Student: The target is a ChsH2 C-terminal OB-fold domain-containing protein from Geobacteraceae, possibly just one domain: MSVSSGGGREMERRGTIYTYSVVHSGIGAFQEITPYVLAVVEENMKKRMARVVGYSDKTAITIGMEVTFLTDDERGNPVYTFG

The starting design is a 94-residue minibinder: NINIREKKFTIEKGESIEGRLGKAEKFIKLVIKILKKIGSKKAKKVLKIAKKSLKVVKKIKKRVKKGKKNISEDEEWAINGIVVRLKADVYDLN

Co-folded model of the target and the binder:
């Protein structure tokens, strides 16, 4: 029996970065989480606005890069991480 | 070239509020140029959104320049979100 082992089905949910912006300087609570990445992430052919955590000055972001789903925030927006 | 998806948009450490607004304005103007060049029905819909976004950024920029205060957290998210979303919308026209 052949079992599909693609990401996001029975294992880790993964998406890909469709577009992004890096923010190194934020206001208020966002200043505490800088640098952060605001992205459109595609998962299961759906594109959603998301934050991607785990960014550092050594992170090389490319369009199409895979990211791992972590959670939905309190407003239902997805949060992903690099790696 | 209409490879806007990969065009870098980064808010640098220590960058002024006016600088951030200027970068957003410049980017949206670039998007408007691209959308006019494409000219399709879908591009015209995105163009309307881009023009509204430009007006919002210009209003905030005017307020900040008059010394009226910084932008709010909600405005920062909105401006950055505009950029990221417009990049996606333009790419989807290709």
């Amino acid at each position: 029996m052949s079992v599909s082992s693609g990401g996001g089905r029975e294992m880790e949910r993964r998406g890909t970065i469709y577009t992004y912006s890096v923010v190194h300087s934020g206001i208020g609570a966002f200043q505490e989480i800088t640098p952060y990445v605001l992205a459109v992430v595609e998962e299961n052919m759906k594109k959603r606005m998301a934050r991607v955590v785990g960014y550092s000055d050594k992170t090389a972001i490319t369009i199409g890069m895979e990211v791992t789903f972590l959670t939905d925030d309190e407003r239902g927006n997805p949060v992903y991480t690099f790696g | 070239n209409i490879n806007i998806r990969e065009k870098k948009f980064t808010i640098e450490k220590g960058e002024s509020i006016e600088g951030r607004l200027g970068k957003a304005e410049k980017f949206i103007k670039l998007v408007i140029k691209i959308l006019k060049k494409i000219g399709s029905k879908k591009a015209k819909k995105v163009l309307k959104i881009a023009k509204k976004s430009l007006k919002v950024v210009k209003k905030i920029k005017k307020r900040v320049k008059k010394g009226k205060k910084n932008i709010s957290e909600d405005e920062e998210w909105a401006i950055n979100g505009i950029v990221v979303r417009l990049k996606a919308d333009v790419y989807d026209l290709n």

How does it sit?

Tutor: All structures and outcomes here are computed, with no experimental check. The binder's loop residues F9 and I11 make backbone hydrogen bonds with target S21, V22 and H24, while helix 1 meets target S25 and I27. Helix 3 runs from the target's I27 and F30, across strand residues L38 and M49, to Y18 and K47. This design is our reference until something beats it.

Student: Binder D92, in helix 3, packs against and hydrogen-bonds to target Y18 and forms a salt bridge with K47. True or false: D92F would boost predicted affinity.

Tutor: False; predicted affinity drops sharply. No reliable pose emerges, probably because phenylalanine adds bulk and can make neither polar link.

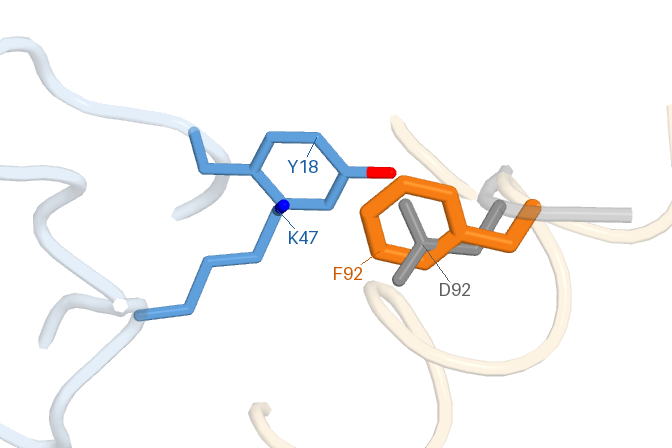
D92F beside target Y18 and K47, with the old side chain gray, the new one orange and target residues blue. The close-ups each come from a single predicted structure, whose polar contacts are dashed; the discussion ignores those that don't recur across predictions.

Student: Binder E6 grazes target I63, and binder R20 hydrogen-bonds to the target's S25 backbone. Weaker or stronger with E6R+R20F?

Tutor: Much weaker, as modelled, with uncertain placement. Losing the arginine's hydrogen bond may matter, but neither edit is isolated.

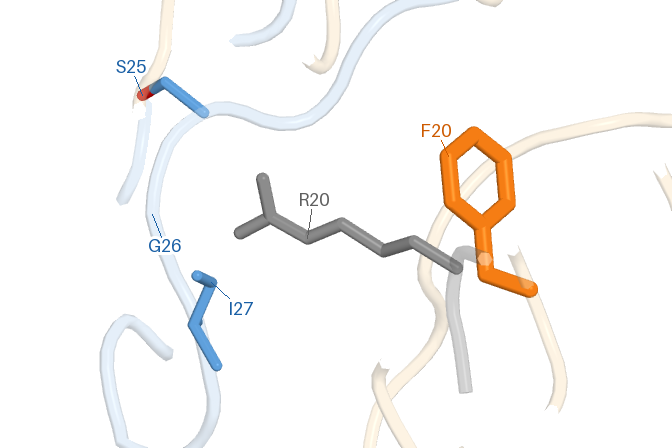
R20F beside target S25, G26 and I27.

Student: Binder G14 brushes target S25, and binder A88 rests against target Y18 and V40. What is the expected outcome of G14A+A88L?

Tutor: Likely far worse than the reference, with no dependable pose. Leucine may crowd a snug site, or the loop may need glycine's flexibility.

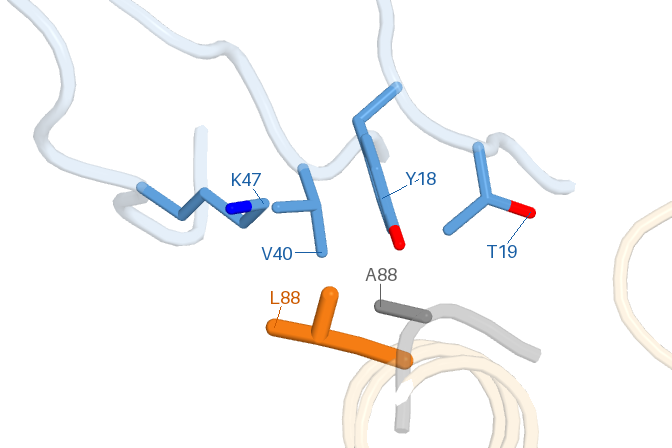
A88L near target Y18 and V40.

Student: Binder E76 lies against target G26 and I27, hydrogen-bonding to the latter's backbone. True or false: with E76A, modelled binding falls below the reference.

Tutor: True, it is predicted to bind less well. Alanine still touches I27 but loses the bond, and binder I17 and I71 also leave I27. Glutamate may help seat this target loop.

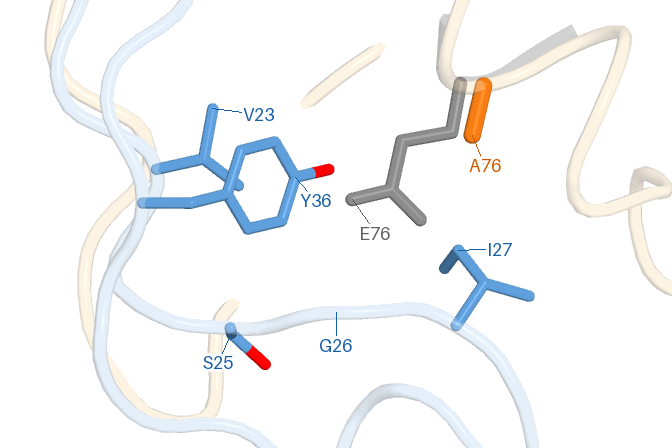
E76A beside target G26 and I27.

Student: Binder E73 hydrogen-bonds to the target's A29 backbone and leans on F30. Does E73R affect binding?

Tutor: It seems to: predicted binding weakens, and the pose is uncertain. An acid may suit the backbone amides of this helical turn better than arginine does.

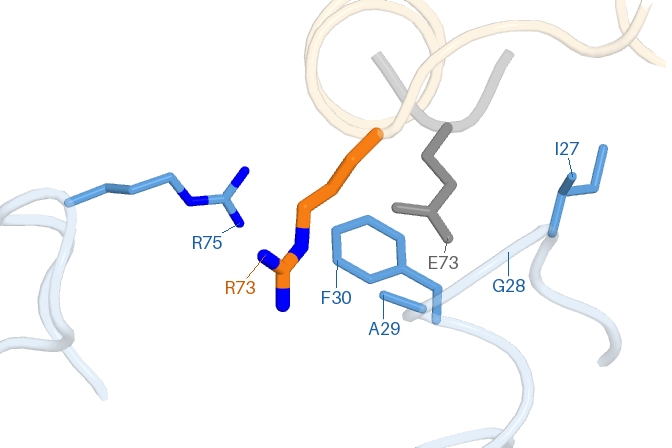
E73R near target A29 and F30.

Student: Binder F9 bonds through its backbone to target S21, binder K13 skims target H24 and S25, and binder E73 holds target A29. Briefly: F9R+K13H+E73L and binding?

Tutor: Greatly impaired, in the prediction, with no settled placement. Leucine cannot replace the acid's hydrogen bond, though the loop edits may share the blame.

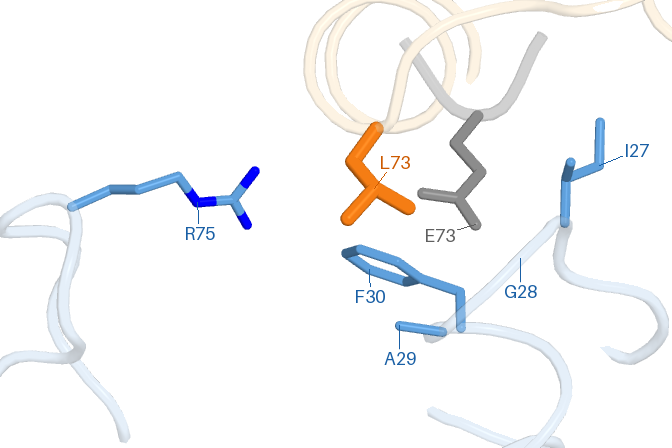
E73L near target A29, F30 and R75.

Student: E12R+E73L pairs that change at the A29 contact with one at binder E12, which grazes target H24 and S25. True or false: it would raise predicted affinity.

Tutor: False; predicted affinity goes down. The pose is again unclear. The shared E73L is a suspect, though it has not appeared alone.

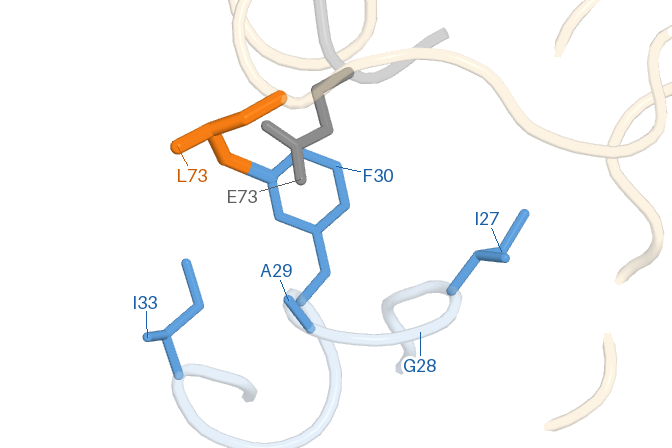
E73L near target A29, F30 and I33.

Student: D92N turns the binder's acid facing target Y18 and K47 into an amide. Weaker or stronger?

Tutor: Weaker, as computed. Asparagine keeps the Y18 hydrogen bond but loses the packing there and the K47 salt bridge. With size so similar, charge probably matters.

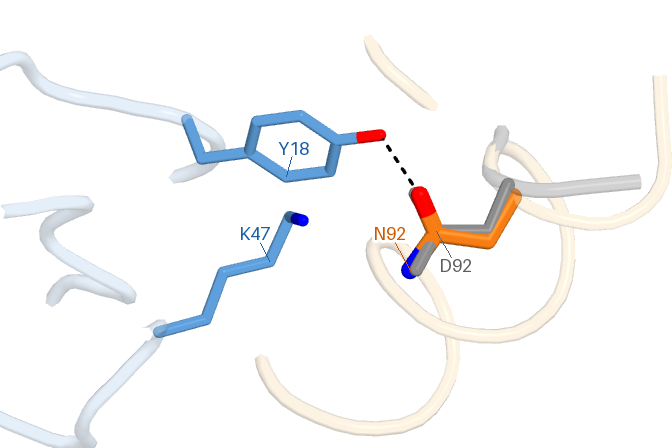
D92N beside target Y18 and K47.

Student: Binder R5 hydrogen-bonds to the target's Y18 backbone and touches T19 and I63; binder E6 only brushes I63. What should we expect from R5Q+E6W?

Tutor: Binding is expected to be impaired relative to the reference. Neither new residue keeps a consistent target contact, so this loop may lose an anchor.

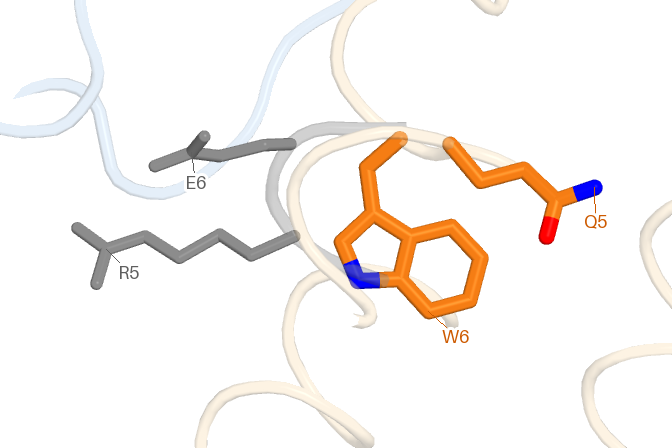
R5Q+E6W, with the old binder laid onto the new pose.

Student: Binder E12 and K13 hardly reach target H24 and S25. True or false: with E12L+K13G, the binder no longer matches the reference.

Tutor: True, modelled binding is weaker, and no trustworthy pose appears. Such faint contacts don't explain the loss.

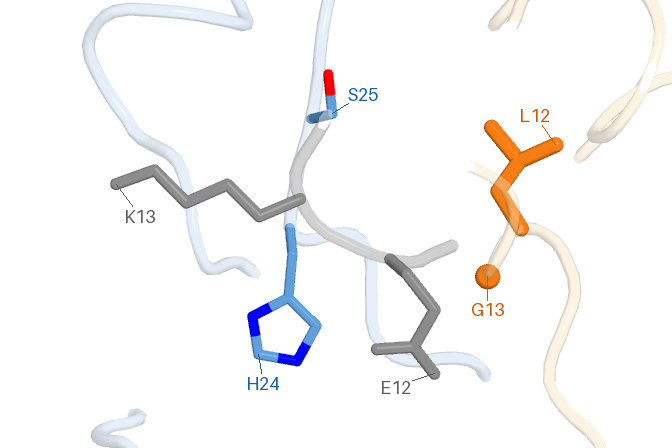
E12L+K13G laid onto the earlier design's pose, near target H24 and S25.

Student: E12T+E73K changes the binder's acids near target H24 and at target A29. Tell me whether it affects binding.

Tutor: It seems to: predicted binding weakens. Placement is unresolved, as with E73R, which suggests that a positive charge suits position 73 poorly, although E12T may contribute.

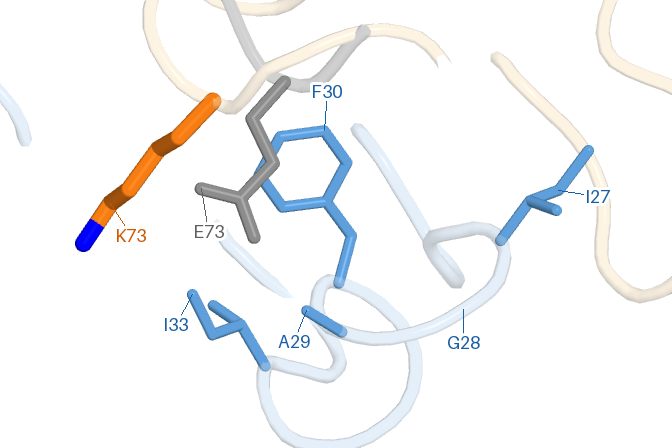
E73K near target A29 and F30.

Student: Binder G81, in helix 3, scarcely meets target L38 and M49. Briefly: G81Q and binding?

Tutor: Improves it, by prediction, and this becomes the reference. Glutamine packs against M49, plausibly filling space that glycine leaves empty. The gain comes despite lost packing between binder R5 and target Y18, and between binder V84 and target V40.

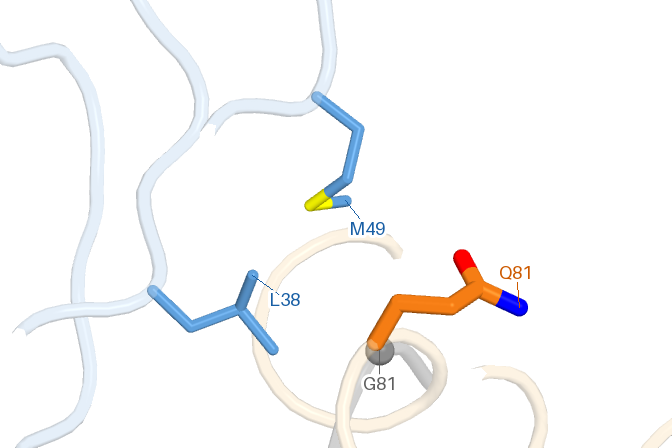
G81Q beside target L38 and M49.

Student: Binder W77 now contacts target F30, L38, M49, R51 and N77. Binder K87 touches target T19 and bonds to Y20's backbone, and binder Y91 lies on target Y18. True or false: W77Y+K87L+Y91R would boost predicted affinity.

Tutor: True, predicted affinity goes up, and all three edits carry forward. Y77 nestles against target F30, Y36 and L38, L87 just grazes T19, and R91 stays on Y18. Binder Q81 gains target L38, while binder E76 loses its bond to I27. The smaller aromatic may fit better, but no edit can take sole credit.

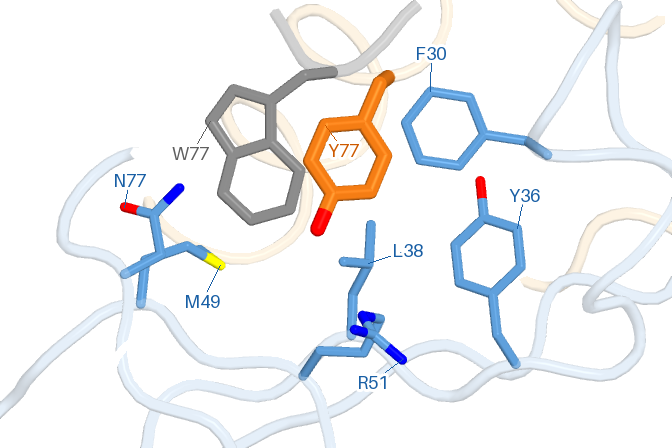
W77Y among target F30, Y36, L38 and M49.

Student: Binder E76 still rests on target I27. Weaker or stronger with E76R?

Tutor: Far weaker, as modelled, with no convincing pose. Arginine's length or reversed charge may disturb the fit against that loop.

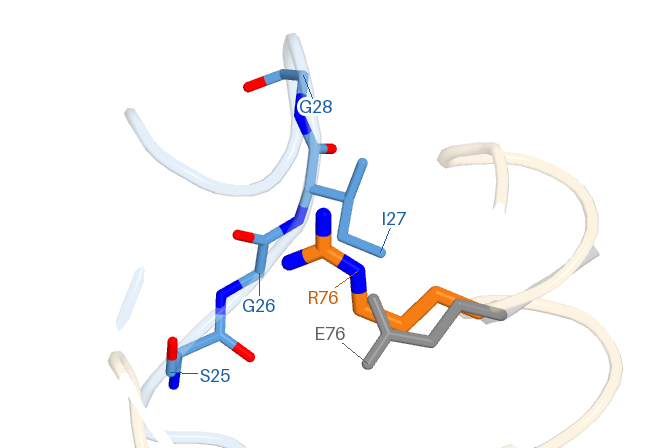
E76R laid onto the earlier design's pose, near target G26 and I27.

Student: Binder V84 sits among target T19, Y20, S21, A39 and M49. Give me the expected outcome of V84I.

Tutor: Likely impaired relative to the reference. Isoleucine gains L38, V40 and a backbone hydrogen bond to T19, but stops packing against T19 and Y20. The extra carbon may shift the helix in an already filled site.

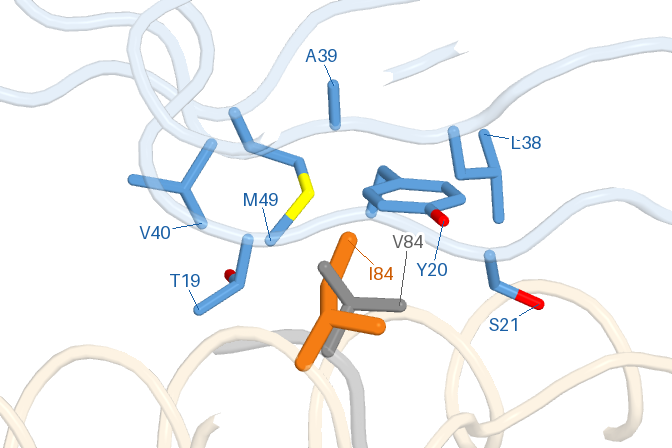
V84I among target T19, Y20, L38 and V40.

Student: Binder E73 meets target I27, A29 and F30, binder A88 meets target Y18, T19 and V40, and binder D92 holds Y18 and K47. True or false: E73M+A88M+D92S falls short of the reference.

Tutor: True, it is predicted to bind far less well, with no clear placement. Removing both acids and enlarging the alanine could each contribute.

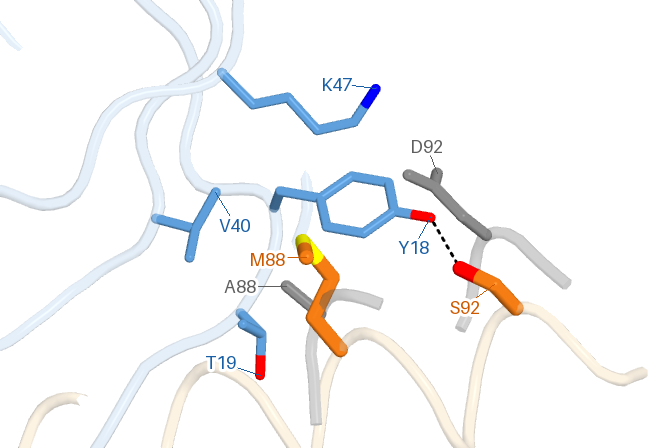
A88M+D92S near target Y18, V40 and K47.

Student: Binder E12 skims target H24 and S25, while binder E73 bonds to target A29 between I27 and F30. Does E12V+E73D affect binding?

Tutor: It seems to: computed binding weakens greatly. V12 only brushes H24, and D73 keeps F30 but loses I27 and the A29 bond. Either the shorter acid or the altered loop could be responsible.

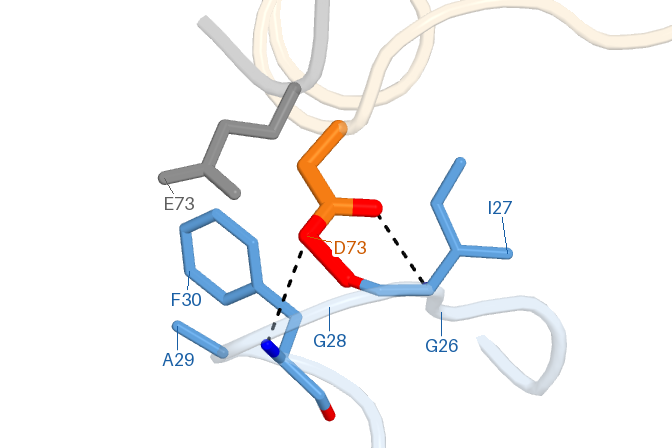
E73D near target G26, I27, A29 and F30.

Student: Binder R20 packs against target S25 and hydrogen-bonds to it, backbone included, and binder E73 has those same partners. Briefly: R20K+E73D and binding?

Tutor: Improves it, as predicted, making this the reference. K20 keeps a hydrogen bond to S25, and D73 bonds to A29's backbone while touching I27, G28 and F30. Binder N80 gains a bond to target Y36. So aspartate can fit, and the previous trial's loss probably reflects E12V or that pairing.

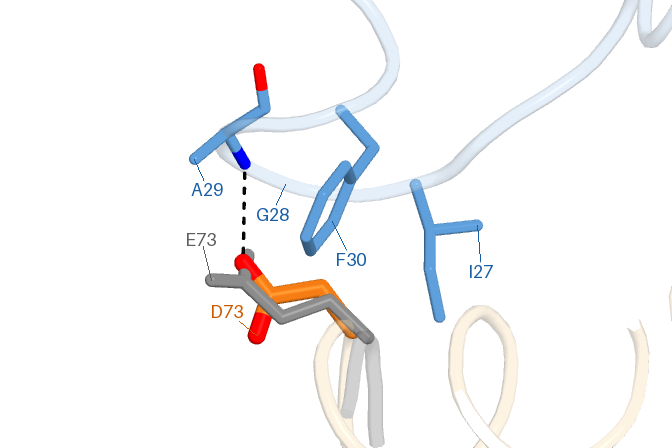
E73D beside target I27, G28, A29 and F30.

Student: E76L puts a hydrophobic residue where the binder's glutamate touches target I27. True or false: it would boost predicted affinity.

Tutor: False; predicted affinity falls steeply. Leucine still touches I27, but binder N80 loses its bond to target Y36. The contacts hardly explain so large a drop.

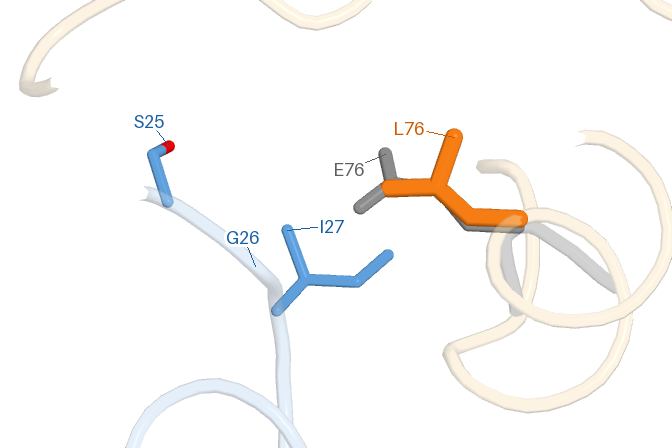
E76L beside target S25, G26 and I27.

Student: Which design is best overall?

Tutor: The one carrying R20K+E73D+W77Y+G81Q+K87L+Y91R, which has a confidently modelled interface and is predicted to bind far better than the start: NINIREKKFTIEKGESIEGKLGKAEKFIKLVIKILKKIGSKKAKKVLKIAKKSLKVVKKIKKRVKKGKKNISDDEEYAINQIVVRLLADVRDLN

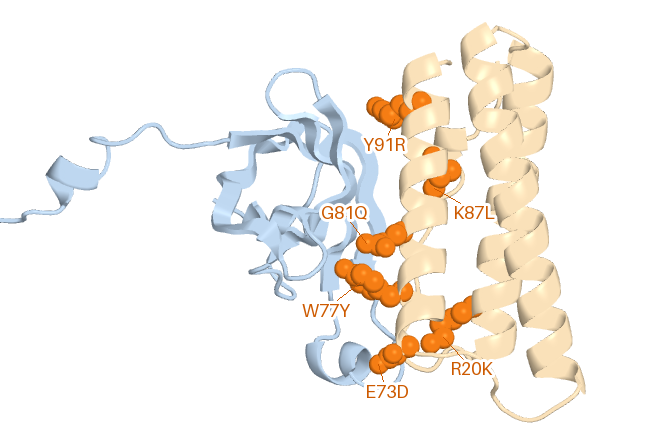
The final complex, with the target pale blue, the binder pale orange and side chains that differ from the start as orange spheres.

Student: What does this target want from a binder?

Tutor: The predictions favor a helix held by an acid near each end: binder 73 at the target's A29 backbone, and binder D92 at target Y18 and K47. Between them, they favor glutamate at 76 against target I27, glutamine over glycine at 81 against target L38 and M49, and valine over isoleucine at 84. Tyrosine at 77, alanine at 88 and a basic hydrogen-bond donor at 20 also appear suitable, though that evidence comes from combined edits. The best design retains the backbone bonds of binder F9 and I11 along target S21 to H24.

The predictions discourage neutralizing D92, putting a positive or hydrophobic residue at 73, replacing E76, and adding bulk at 84 or probably 88. Treat binder positions 12 to 14 cautiously too: they make little contact, yet every combination that edits them is predicted to bind worse.